Engineer: The target is a helix-turn-helix transcriptional regulator from the Vibrio harveyi group, and the binder is an antibody Fv with one heavy and one light variable domain, each numbered sequentially. Here are the starting sequences.

Target sequence: MLENYPQKTILDFVSMEEMQSLFGSRRSIYDQIQDGRLPKPLNPYGNRRMWPKSEILELQRAILLGYTKPQIKELVVELTAKRKELAESLVSPQEQKTELAK
Starting binder, heavy then light: VH: EVQLQQSGAELVKPGASVKLSCKASGYTFTYSTIHWVKQRPGRGLEWIGRILPSAGIIKYNLKFKSKATLTVDKPSSTAYMQLSSLTSEDSAVYYCARLGHFLYDTFDYWGQGTTLTVSS VL: QAVVTQESALTTSPGETVTLTCRSSTGAVIRLAYINWVQEKPRHLFTGLIGGTSNRVPGVPARFSGSLIGNKAALTITGAQTEDEAIYFCALGTFLQSVFGGGTKLTVL

A model of the two together, with the target as the first chain:
């Protein structure tokens, strides 16, 4: 029986085009990134800049809950810090053992 | 398997400080938040605060901001909560809990609790 | 600010379906928070059941399910068992804070 373990979860990403419909123009998105109100994008599949969907949903909830600008910035720091956990959660236990044995 | 092992019972005098510990094992300590919760008989659970060890981001319940101080020691995978200026109102069982699961925050694992008695 | 309210006690029988509810004094906030359900058994044994409103913690029996019903979070136990007699807490979580309800004492007779 498979447990409710994250290794079977396919991670969704939000594209730059989708981000523009949510957060404004490309320029505005980069201004918000520089100001620390949006996390930096990833390149999960090469040259395409994308954001984990879970991070964008968390930011939308924060906006709807009326978080202040400093609270949003601190949330972005936490989301960015958790990216290593996110990456490790996608690696199977067998792949982790193989990598450690090297 | 994930475990949160808390320090033993404490008997302390009013006005003193105490430092409670919560040692984590079975997962990567730095990436999940550790939450602290107070339980008194008949009063349910009160959330004290939480800390993300990797980034050092701490959030406190305003009620406890001047009472509790949360820290971590990453090499030992141990979270600490210091309670200052103790009174009888601080007598309780204190828990640490992990808020894990990478897609949805869940209080999946809890420590066994530390009983604190503040007595003259 | 938010007060989280749960039934103080519920009684059910083995095999019956029972639903515990959890609401916030600020209504719609429950749809924006992460909802956790936690079980307390005797001798302060706390076990997480549900996180993210509906996601079961690994190892939790399938008879436990979480959902939203209107402006309430719900924990449903489909086919209650005697070992399910416990106190059940809900918690509303955001980045800034978590707020626990008062807990529901479930009796299974």
């Amino acid at each position: 029986m498979l447990e409710n373990y994250p290794q079977k979860t396919i991670l969704d990403f939000v594209s730059m085009e989708e981000m523009q419909s949510l957060f404004g123009s490309r320029r505005s998105i980069y201004d918000q990134i520089q100001d620390g109100r949006l996390p930096k994008p990833l390149n999960p599949y090469g040259n395409r800049r994308m954001w984990p969907k879970s991070e964008i949903l968390e930011l939308q909830r924060a906006i709807l809950l009326g978080y202040t600008k400093p609270q949003i910035k601190e949330l972005v720091v936490e989301l960015t810090a958790k990216r290593k956990e996110l990456a490790e959660s996608l690696v199977s236990p067998q792949e982790q053992k193989t990598e450690l044995a090297k | 398997e994930v475990q949160l092992q808390q320090s033993g019972a404490e008997l302390v005098k009013p006005g003193a400080s105490v430092k409670l510990s919560c040692k984590a094992s079975g997962y990567t300590f730095t990436y999940s938040t550790i939450h602290w919760v107070k339980q008194r008989p008949g009063r349910g659970l009160e959330w004290i605060g939480r800390i993300l060890p990797s980034a050092g981001i701490i959030k406190y319940n305003l009620k406890f901001k001047s009472k509790a101080t949360l820290t971590v020691d990453k090499p030992s995978s141990t979270a600490y909560m210091q309670l200052s200026s103790l009174t009888s109102e601080d007598s309780a069982v204190y828990y640490c809990a992990r808020l894990g699961h990478f897609l949805y925050d869940t209080f999946d694992y809890w420590g066994q609790g530390t009983t604190l008695t503040v007595s003259s | 600010q938010a007060v989280v309210t749960q039934e103080s006690a519920l009684t059910t029988s083995p095999g019956e379906t029972v639903t515990l509810t959890c609401r916030s004094s600020t209504g719609a906030v429950i749809r924006l928070a992460y909802i956790n359900w936690v079980q307390e058994k005797p001798r302060h044994l706390f076990t997480g059941l549900i996180g993210g409103t509906s996601n079961r913690v690994p190892g939790v029996p399938a008879r436990f399910s979480g959902s939203l019903i209107g402006n309430k979070a719900a924990l449903t136990i489909t086919g209650a068992q005697t070992e399910d007699e416990a106190i059940y807490f809900c918690a509303l979580g955001t980045f800034l804070q978590s707020v626990f309800g008062g807990g529901t004492k479930l009796t299974v007779l």

Engineer: How does this antibody sit on the target?

Analyst: Structures and binding effects alike are computed, taken from a structure prediction model's judgement of the interface; nothing here is measured. In the predicted complex, the antibody lies mostly against target helices lined with glutamates. Heavy R50 and K59 form salt bridges with target E78 and E74. Heavy Y31 packs on K84, E85 and E88, heavy I57 on V77 and E78, and heavy F102 on L86 and S89. On the light side, L32 covers L64 and L65, Y34 hydrogen-bonds to E58 and R61, and F95 sits among Y67, E74, L75 and E78. This is the first baseline.

Engineer: Take heavy L103Y with light I35P. L103, in the third heavy loop, packs on target T9; I35, in the first light loop, has no steady target contact. Is the pair an upgrade over the baseline?

Analyst: No, it's predicted to be a large downgrade, so the baseline stays. The model finds no dependable placement for this mutant, so there are no new contacts to read. Proline restricts the backbone, which may disturb the light loop, but the two mutations can't be separated.

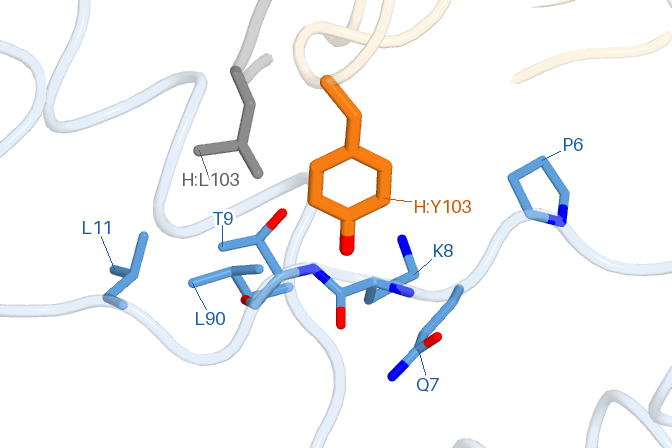
Heavy L103Y near target T9, L11 and L90, with the old side chain gray, the new one orange and the target's residues blue. Here and below, any dashes link polar atoms that lie close in one sampled model; only those that persist from model to model count as bonds in the text.

Engineer: Before I put heavy F102S and light F95R on the order sheet, tell me: do they hurt predicted binding? F102 packs on target L86 and S89. F95 packs on Y67, E74, L75 and E78, and its backbone hydrogen-bonds to Y67.

Analyst: Yes, predicted binding suffers badly, and the baseline is unchanged. No trustworthy pose emerges. Both mutations remove an aromatic ring from a packed position, which likely costs contact, though the shares are unknown.

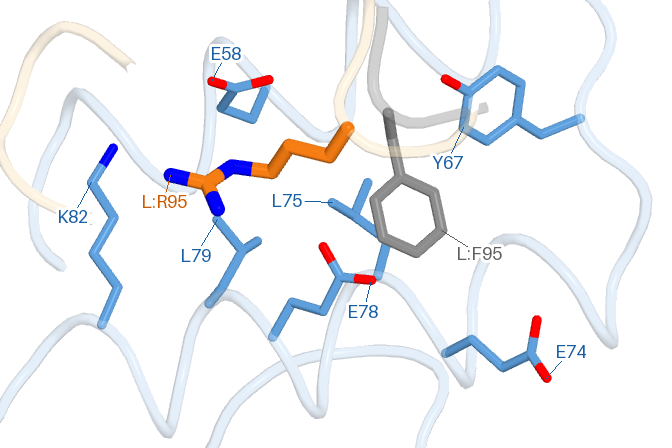
Light F95R near target Y67, E74, L75 and E78.

Engineer: If heavy S32W and heavy F102L were made, would the mutant lose grip? S32 only brushes target E85, while F102 covers L86 and S89.

Analyst: No, its predicted grip stays about the same, so the baseline is kept. The pose shifts: W32 now packs on target Y5 and E85, and L102 on E58. The large tryptophan surface may make up for what the smaller leucine gives away.

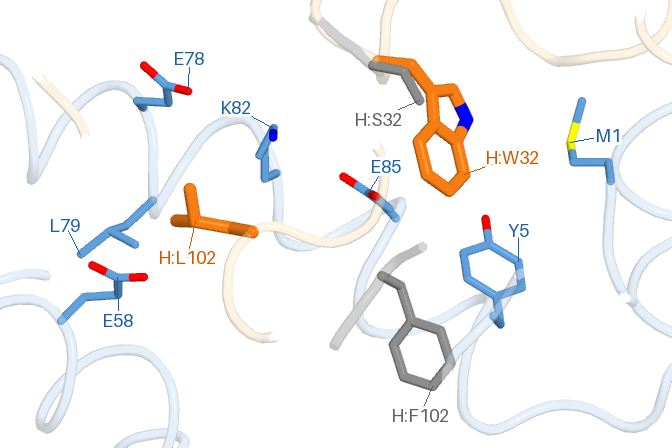
Heavy F102L and S32W near target Y5, E58 and E85, with the old binder laid onto the new pose.

Engineer: Next is a triple mutant: heavy Y31L, light T94S and light L96I. Y31 packs on target K84, E85 and E88, T94 grazes L65 and Y67, and L96 packs on Y67 and Q71. An upgrade?

Analyst: No, a steep downgrade by prediction; the baseline holds. The model can't settle this mutant on the target. Leucine lacks tyrosine's ring and hydroxyl, a plausible loss beside charged residues, but the light mutations may contribute too.

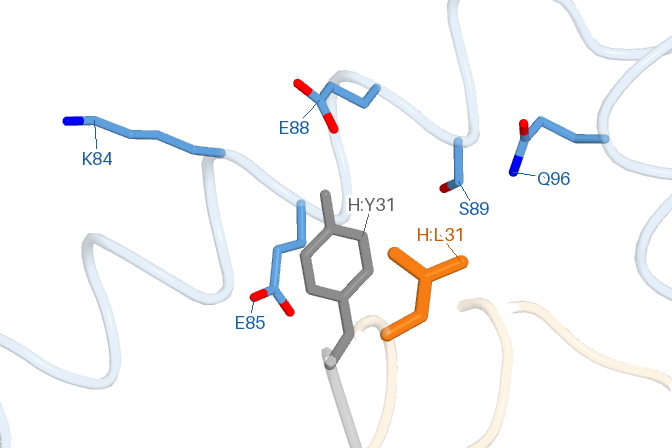
Heavy Y31L near target K84, E85, E88 and S89.

Engineer: Compare the baseline with light L32Y, Y34Q and T94Y: which is predicted to hold the target more tightly? L32 packs on target L64 and L65, Y34 hydrogen-bonds to E58 and R61 and packs on R61, and T94 has only slight contact with L65 and Y67.

Analyst: The baseline, by a wide predicted margin, so it remains. The mutant has no reliable pose. Replacing greasy L32 with a more polar side chain may suit the two target leucines poorly, but three mutations together leave the cause open.

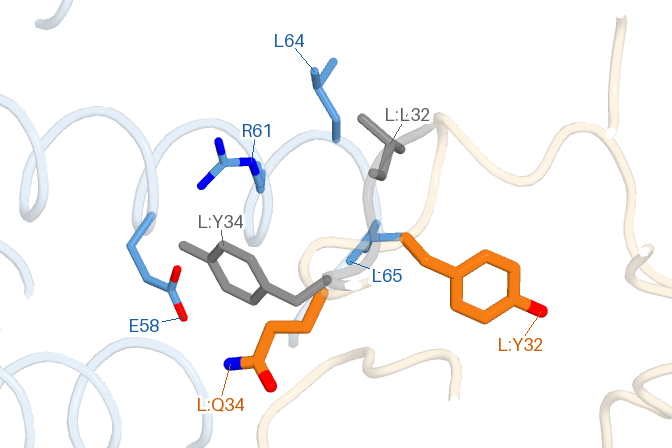
Light L32Y and Y34Q near target E58, R61, L64 and L65, with the variant laid onto the earlier design's pose.

Engineer: Is heavy Y31K with light F95R an upgrade over the baseline? Y31 lies over target K84, E85 and E88, and F95 packs among Y67, E74, L75 and E78.

Analyst: No, it's predicted to be far weaker, and the baseline stands. Again there is no dependable pose. Both new side chains are positive and have glutamates nearby, yet that isn't enough; the lost aromatic packing may matter more.

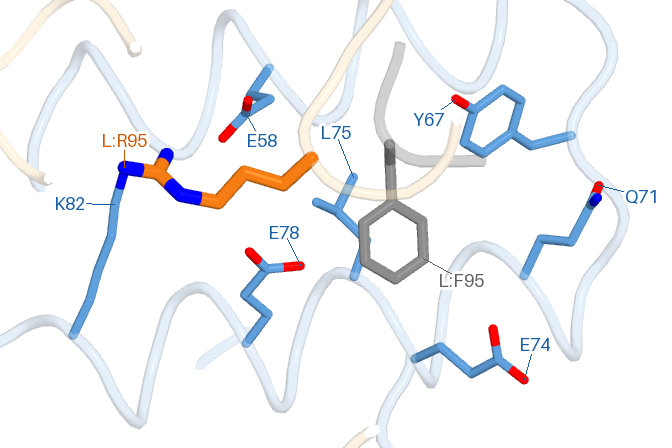
Light F95R near target Y67, Q71, E74 and E78.

Engineer: Does pairing heavy I57L with heavy L103Y hurt predicted binding? I57, in the second heavy loop, packs on target V77 and E78, and L103 packs on T9.

Analyst: No, it's essentially neutral by prediction, and the baseline is retained. L57 only skims target E74 and E78, and Y103 only skims T9. Elsewhere, heavy T28 gains a hydrogen bond to E88, which may offset the thinner packing.

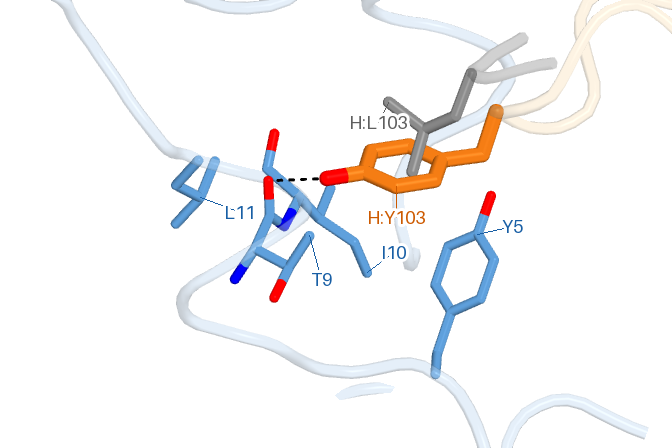
Heavy L103Y near target T9, I10 and L11.

Engineer: Suppose heavy S32P, light F95W and light L96I go in together. S32 just reaches target E85, F95 packs on Y67, E74, L75 and E78, and L96 on Y67 and Q71. Would the mutant lose grip?

Analyst: Yes, its predicted grip loosens greatly, so the baseline stays put. The model offers no credible placement. Tryptophan keeps an aromatic ring at light 95 but is bulkier than phenylalanine, so it may not fit the same space. The other two mutations could also be to blame.

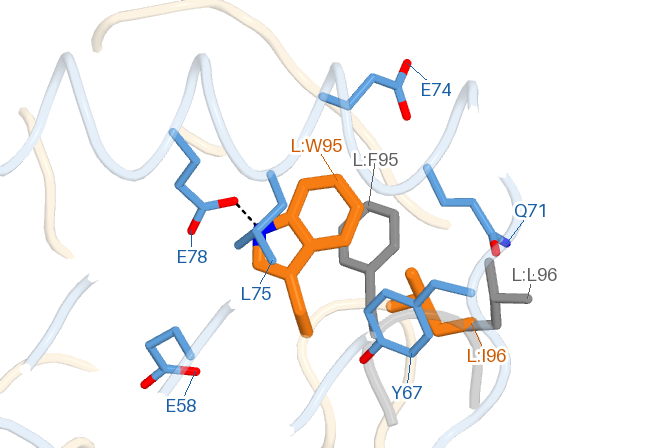
Light F95W and L96I near target Y67, Q71, E74 and L75.

Engineer: What about heavy T33L, light Y34A and light F95I: is that an upgrade? T33 brushes target E78 and K82, Y34 hydrogen-bonds to E58 and R61, and F95 has the packing we've described.

Analyst: No, a plain downgrade in the predictions, and the baseline is untouched. No firm pose comes out. Alanine at light 34 can't make a side-chain hydrogen bond, so that link to E58 and R61 is probably gone, though it isn't tested alone.

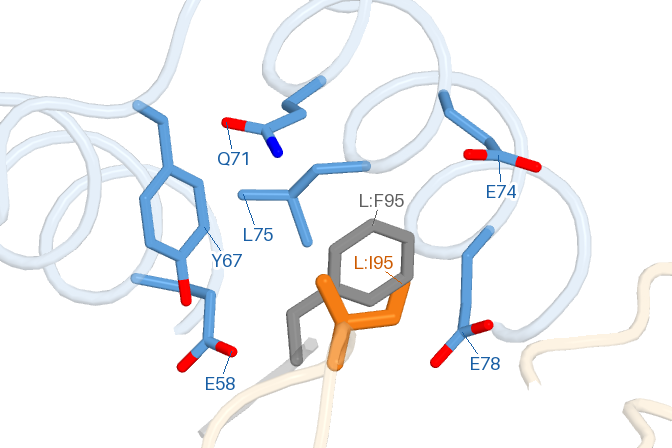
Light F95I near target Y67, Q71, E74 and L75, with the variant laid onto the earlier design's pose.

Engineer: Compare the baseline with heavy R50Y, S54N, L103I and D105E: which comes out tighter on the target in the predictions? R50 has its salt bridge with target E78, L103 packs on T9, and S54 and D105 lightly touch A81 and K82.

Analyst: The baseline does, by a large predicted margin, and it carries on. The mutant has no confident placement. Losing arginine's positive charge opposite E78 is the likeliest single cost, but four mutations blur the picture.

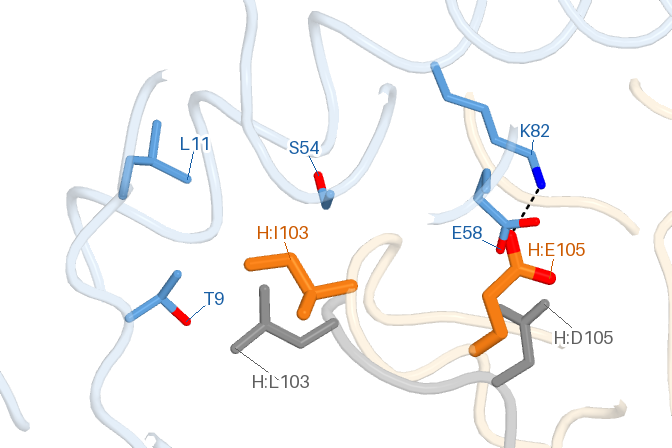
Heavy L103I and D105E near target T9, L11, E58 and K82.

Engineer: Now heavy T33Y and H101L with light Y34H and Q97R. T33 brushes target E78 and K82, Y34 hydrogen-bonds to E58 and R61, and H101 and Q97 have no steady contact. Is it an upgrade over the baseline?

Analyst: Yes, a large predicted upgrade, and this mutant becomes the new baseline. The pose shifts. Y33 hydrogen-bonds to target E78 and packs on it. L101 packs on K82, E85 and L86, while its backbone hydrogen-bonds to K82. H34 keeps the bond to E58 and the packing on R61; R97 touches nothing steadily. The added heavy-chain contacts probably help most, but the four mutations aren't separated.

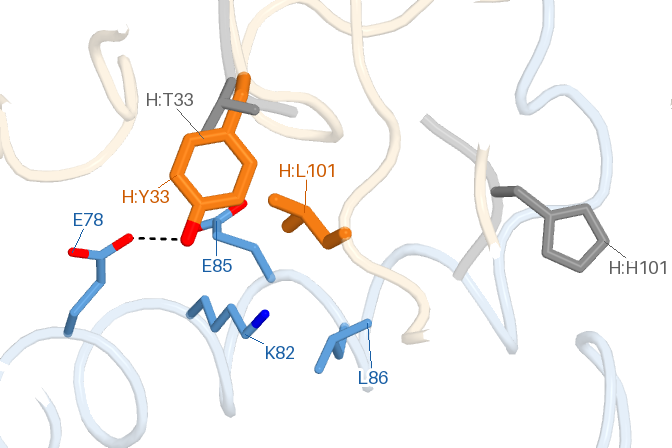
Heavy H101L and T33Y near target E78, K82, E85 and L86, with the old binder laid onto the new pose.

Engineer: On that new baseline, do heavy Y27F, Y33D, A55L and I57M hurt predicted binding? Y33 hydrogen-bonds to target E78, I57 packs on V77 and E78, and Y27 and A55 lightly touch E95 and A81.

Analyst: Yes, predicted binding drops sharply, so the baseline doesn't move. The pose can't be trusted. Aspartate at 33 would put a negative charge near negative E78, a likely source of repulsion, although three other mutations come with it.

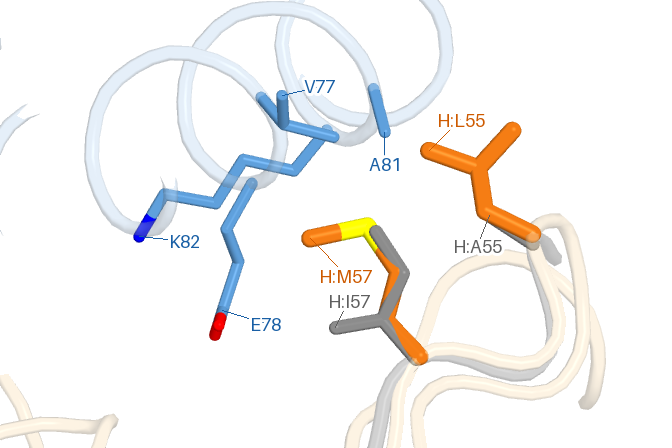
Heavy I57M and A55L near target V77, E78, A81 and K82, with the variant laid onto the earlier design's pose.

Engineer: If heavy S32Y, heavy L103Y and light S98T were made, would the mutant lose grip? L103 now packs on target S54 and E58; the other two positions have no steady contact.

Analyst: No, its grip is predicted to tighten clearly, and it becomes the baseline. Y103 packs on target Y5, and heavy Y31 gains a hydrogen bond to E88. Y32 and T98 still make no steady contact. Aromatic packing between Y103 and Y5 may contribute, but the mutations are untested singly.

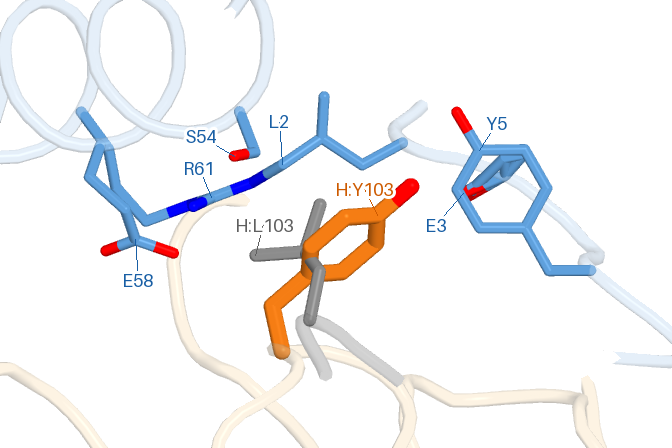
Heavy L103Y near target Y5, S54, E58 and R61.

Engineer: Is heavy I57W with light N55Y an upgrade? I57 packs on target E78, and N55, in the second light loop, grazes N4, Y5 and P6.

Analyst: No, a severe downgrade by prediction, and the baseline stays. W57 actually packs on more of the target, V77, E78 and A81, but the pose shifts, Y31 loses its hydrogen bond to E88, and Y55 makes no steady contact. Tryptophan's bulk may be forcing the shift.

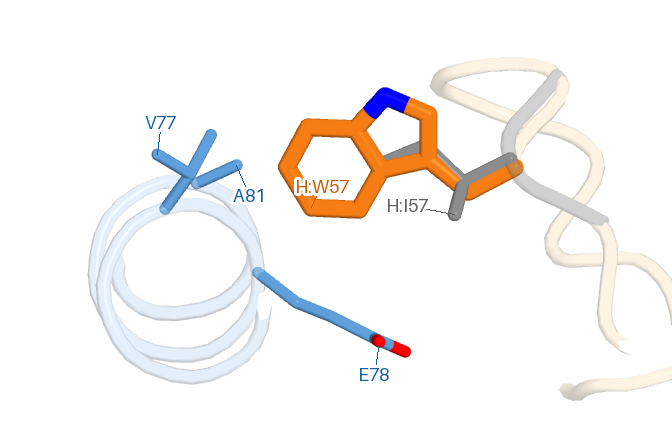
Heavy I57W near target V77, E78 and A81, with the old binder laid onto the new pose.

Engineer: Compare the baseline with heavy G26Y plus L99T. Neither old residue has a steady target contact. Which is predicted to grip the target more tightly?

Analyst: The mutant, by a clear predicted margin, so it takes over as baseline. Y26 and T99 don't touch the target steadily either. The gains are elsewhere in the heavy chain: F102 packs on target S54, and Y103 on E58 and L75. Any benefit looks indirect, and the contacts don't show how it arises.

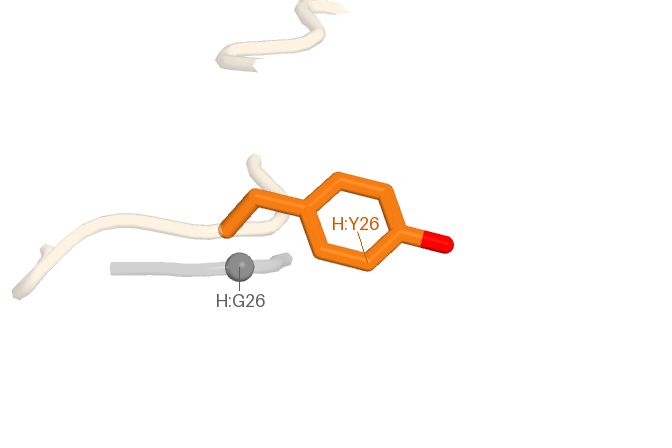
Heavy G26Y, with no target residue close enough to be drawn.

Engineer: Is heavy Y26A, I57V, L101F and D105N an upgrade over this baseline? L101 packs on target E85 and L86 and its backbone hydrogen-bonds to K82. I57 packs on E78; Y26 and D105 make no steady contact.

Analyst: No, it's predicted to be much worse, and the baseline remains. The pose shifts. V57 still packs on E78, but F101 packs only on S89 and loses the backbone bond to K82. Y33's bond to K82 goes too. The larger phenylalanine may not fit where leucine does, though the mutations are combined.

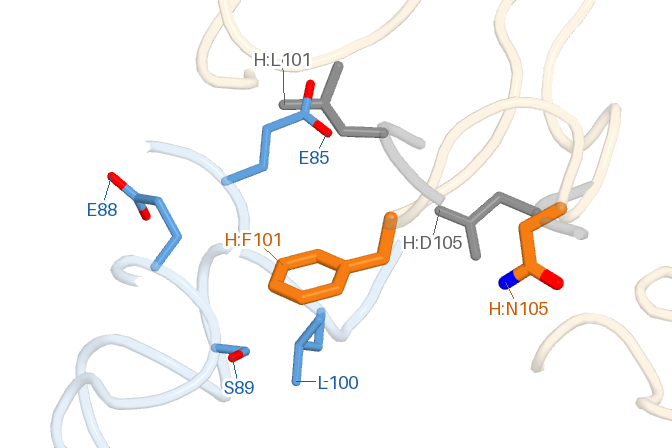
Heavy L101F and D105N near target E85, E88 and S89, with the old binder laid onto the new pose.

Engineer: Do heavy Y31M and L101Y hurt predicted binding? Y31 packs on target E85, E88, S89 and E95 and hydrogen-bonds to E88; L101 has the contacts we just covered.

Analyst: Yes, predicted binding suffers heavily, and the baseline is kept. M31 packs only on E85 and S89, and Y101 only on L86. Heavy T30 gains a hydrogen bond to E85, but Y103 loses its own to E78. Methionine has no hydroxyl to replace tyrosine's link to E88, a probable part of the loss.

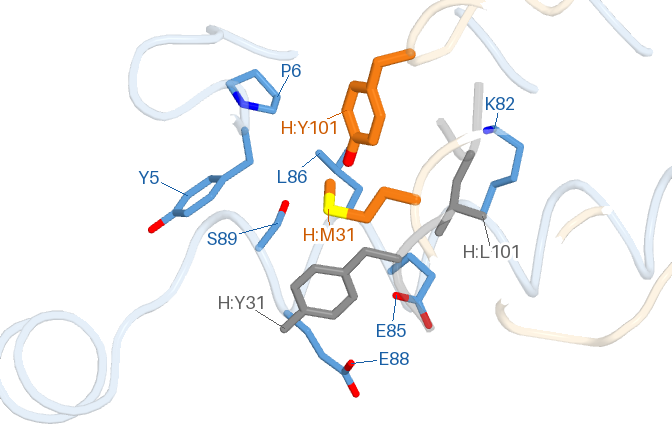
Heavy Y31M and L101Y near target K82, E85, L86 and E88.

Engineer: And heavy Y32N, Y33K and I57N: would that mutant lose grip? Y32 skims target E95, Y33 hydrogen-bonds to E78 and K82 and packs on E78, and I57 packs on E78.

Analyst: Yes, its grip is predicted to loosen greatly, leaving the baseline in place. K33 forms a salt bridge with E78, and N57 hydrogen-bonds to it, yet the pose shifts and Y31 loses its packing on S89 and E95. The new polar links apparently don't repay the lost packing.

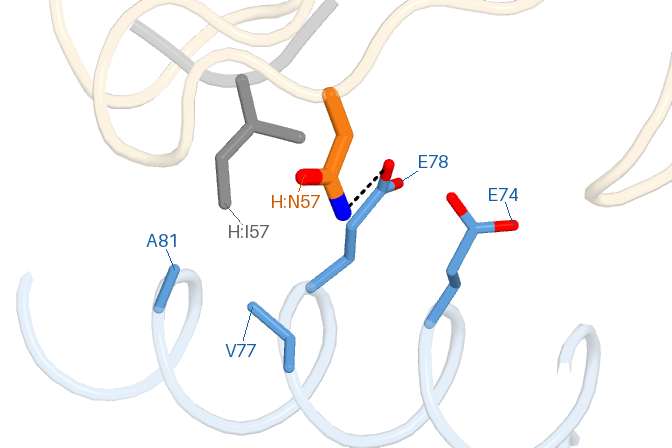
Heavy I57N near target E74, V77, E78 and A81.

Engineer: So which design is the overall best?

Analyst: The mutant that added heavy G26Y and L99T. Against the start it also carries heavy S32Y, T33Y, H101L and L103Y, and light Y34H, Q97R and S98T. Its predicted binding is far better than the start's, though whether it really binds is unknown.

Best design, heavy then light: VH: EVQLQQSGAELVKPGASVKLSCKASYYTFTYYYIHWVKQRPGRGLEWIGRILPSAGIIKYNLKFKSKATLTVDKPSSTAYMQLSSLTSEDSAVYYCARTGLFYYDTFDYWGQGTTLTVSS VL: QAVVTQESALTTSPGETVTLTCRSSTGAVIRLAHINWVQEKPRHLFTGLIGGTSNRVPGVPARFSGSLIGNKAALTITGAQTEDEAIYFCALGTFLRTVFGGGTKLTVL

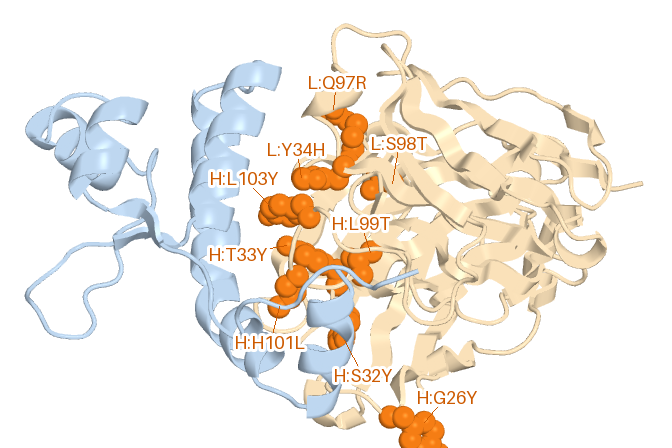
The whole final complex, target pale blue and binder pale orange, with the side chains that differ from the start as orange spheres.

Engineer: What does this target want from a binder?

Analyst: The predictions favor aromatic and greasy side chains, backed by a few positive charges, against its glutamate-lined helices. At heavy 31 and 33 they favor tyrosine, which can pack and hydrogen-bond near E88 and E78; leucine, lysine and methionine at 31, and leucine, aspartate and lysine at 33, all appear in losing mutants. Heavy 101 favors leucine over phenylalanine or tyrosine. Heavy 57 suits isoleucine: leucine there is neutral alongside L103Y, while methionine, tryptophan, valine and asparagine appear only in losers.

Heavy R50 and K59 supply the charge that pairs with E78 and E74, so keeping them looks wise, though only R50 is ever changed. Heavy 103 depends on its surroundings, since tyrosine there appears in losing, neutral and winning mutants. At heavy 102, serine appears in a loser, while leucine is tolerated beside S32W.

On the light chain, F95 looks hard to replace: arginine, tryptophan and isoleucine all come with losses. Leucine is the safer choice at 32 and 96, and histidine works at 34, where glutamine and alanine appear in losers. Most of these mutations are tested in groups, so treat each preference as a lead. Above all, the predictions favor keeping well-packed rings over trading them for charge alone, and they show that more contact at one position needn't mean a better fit overall.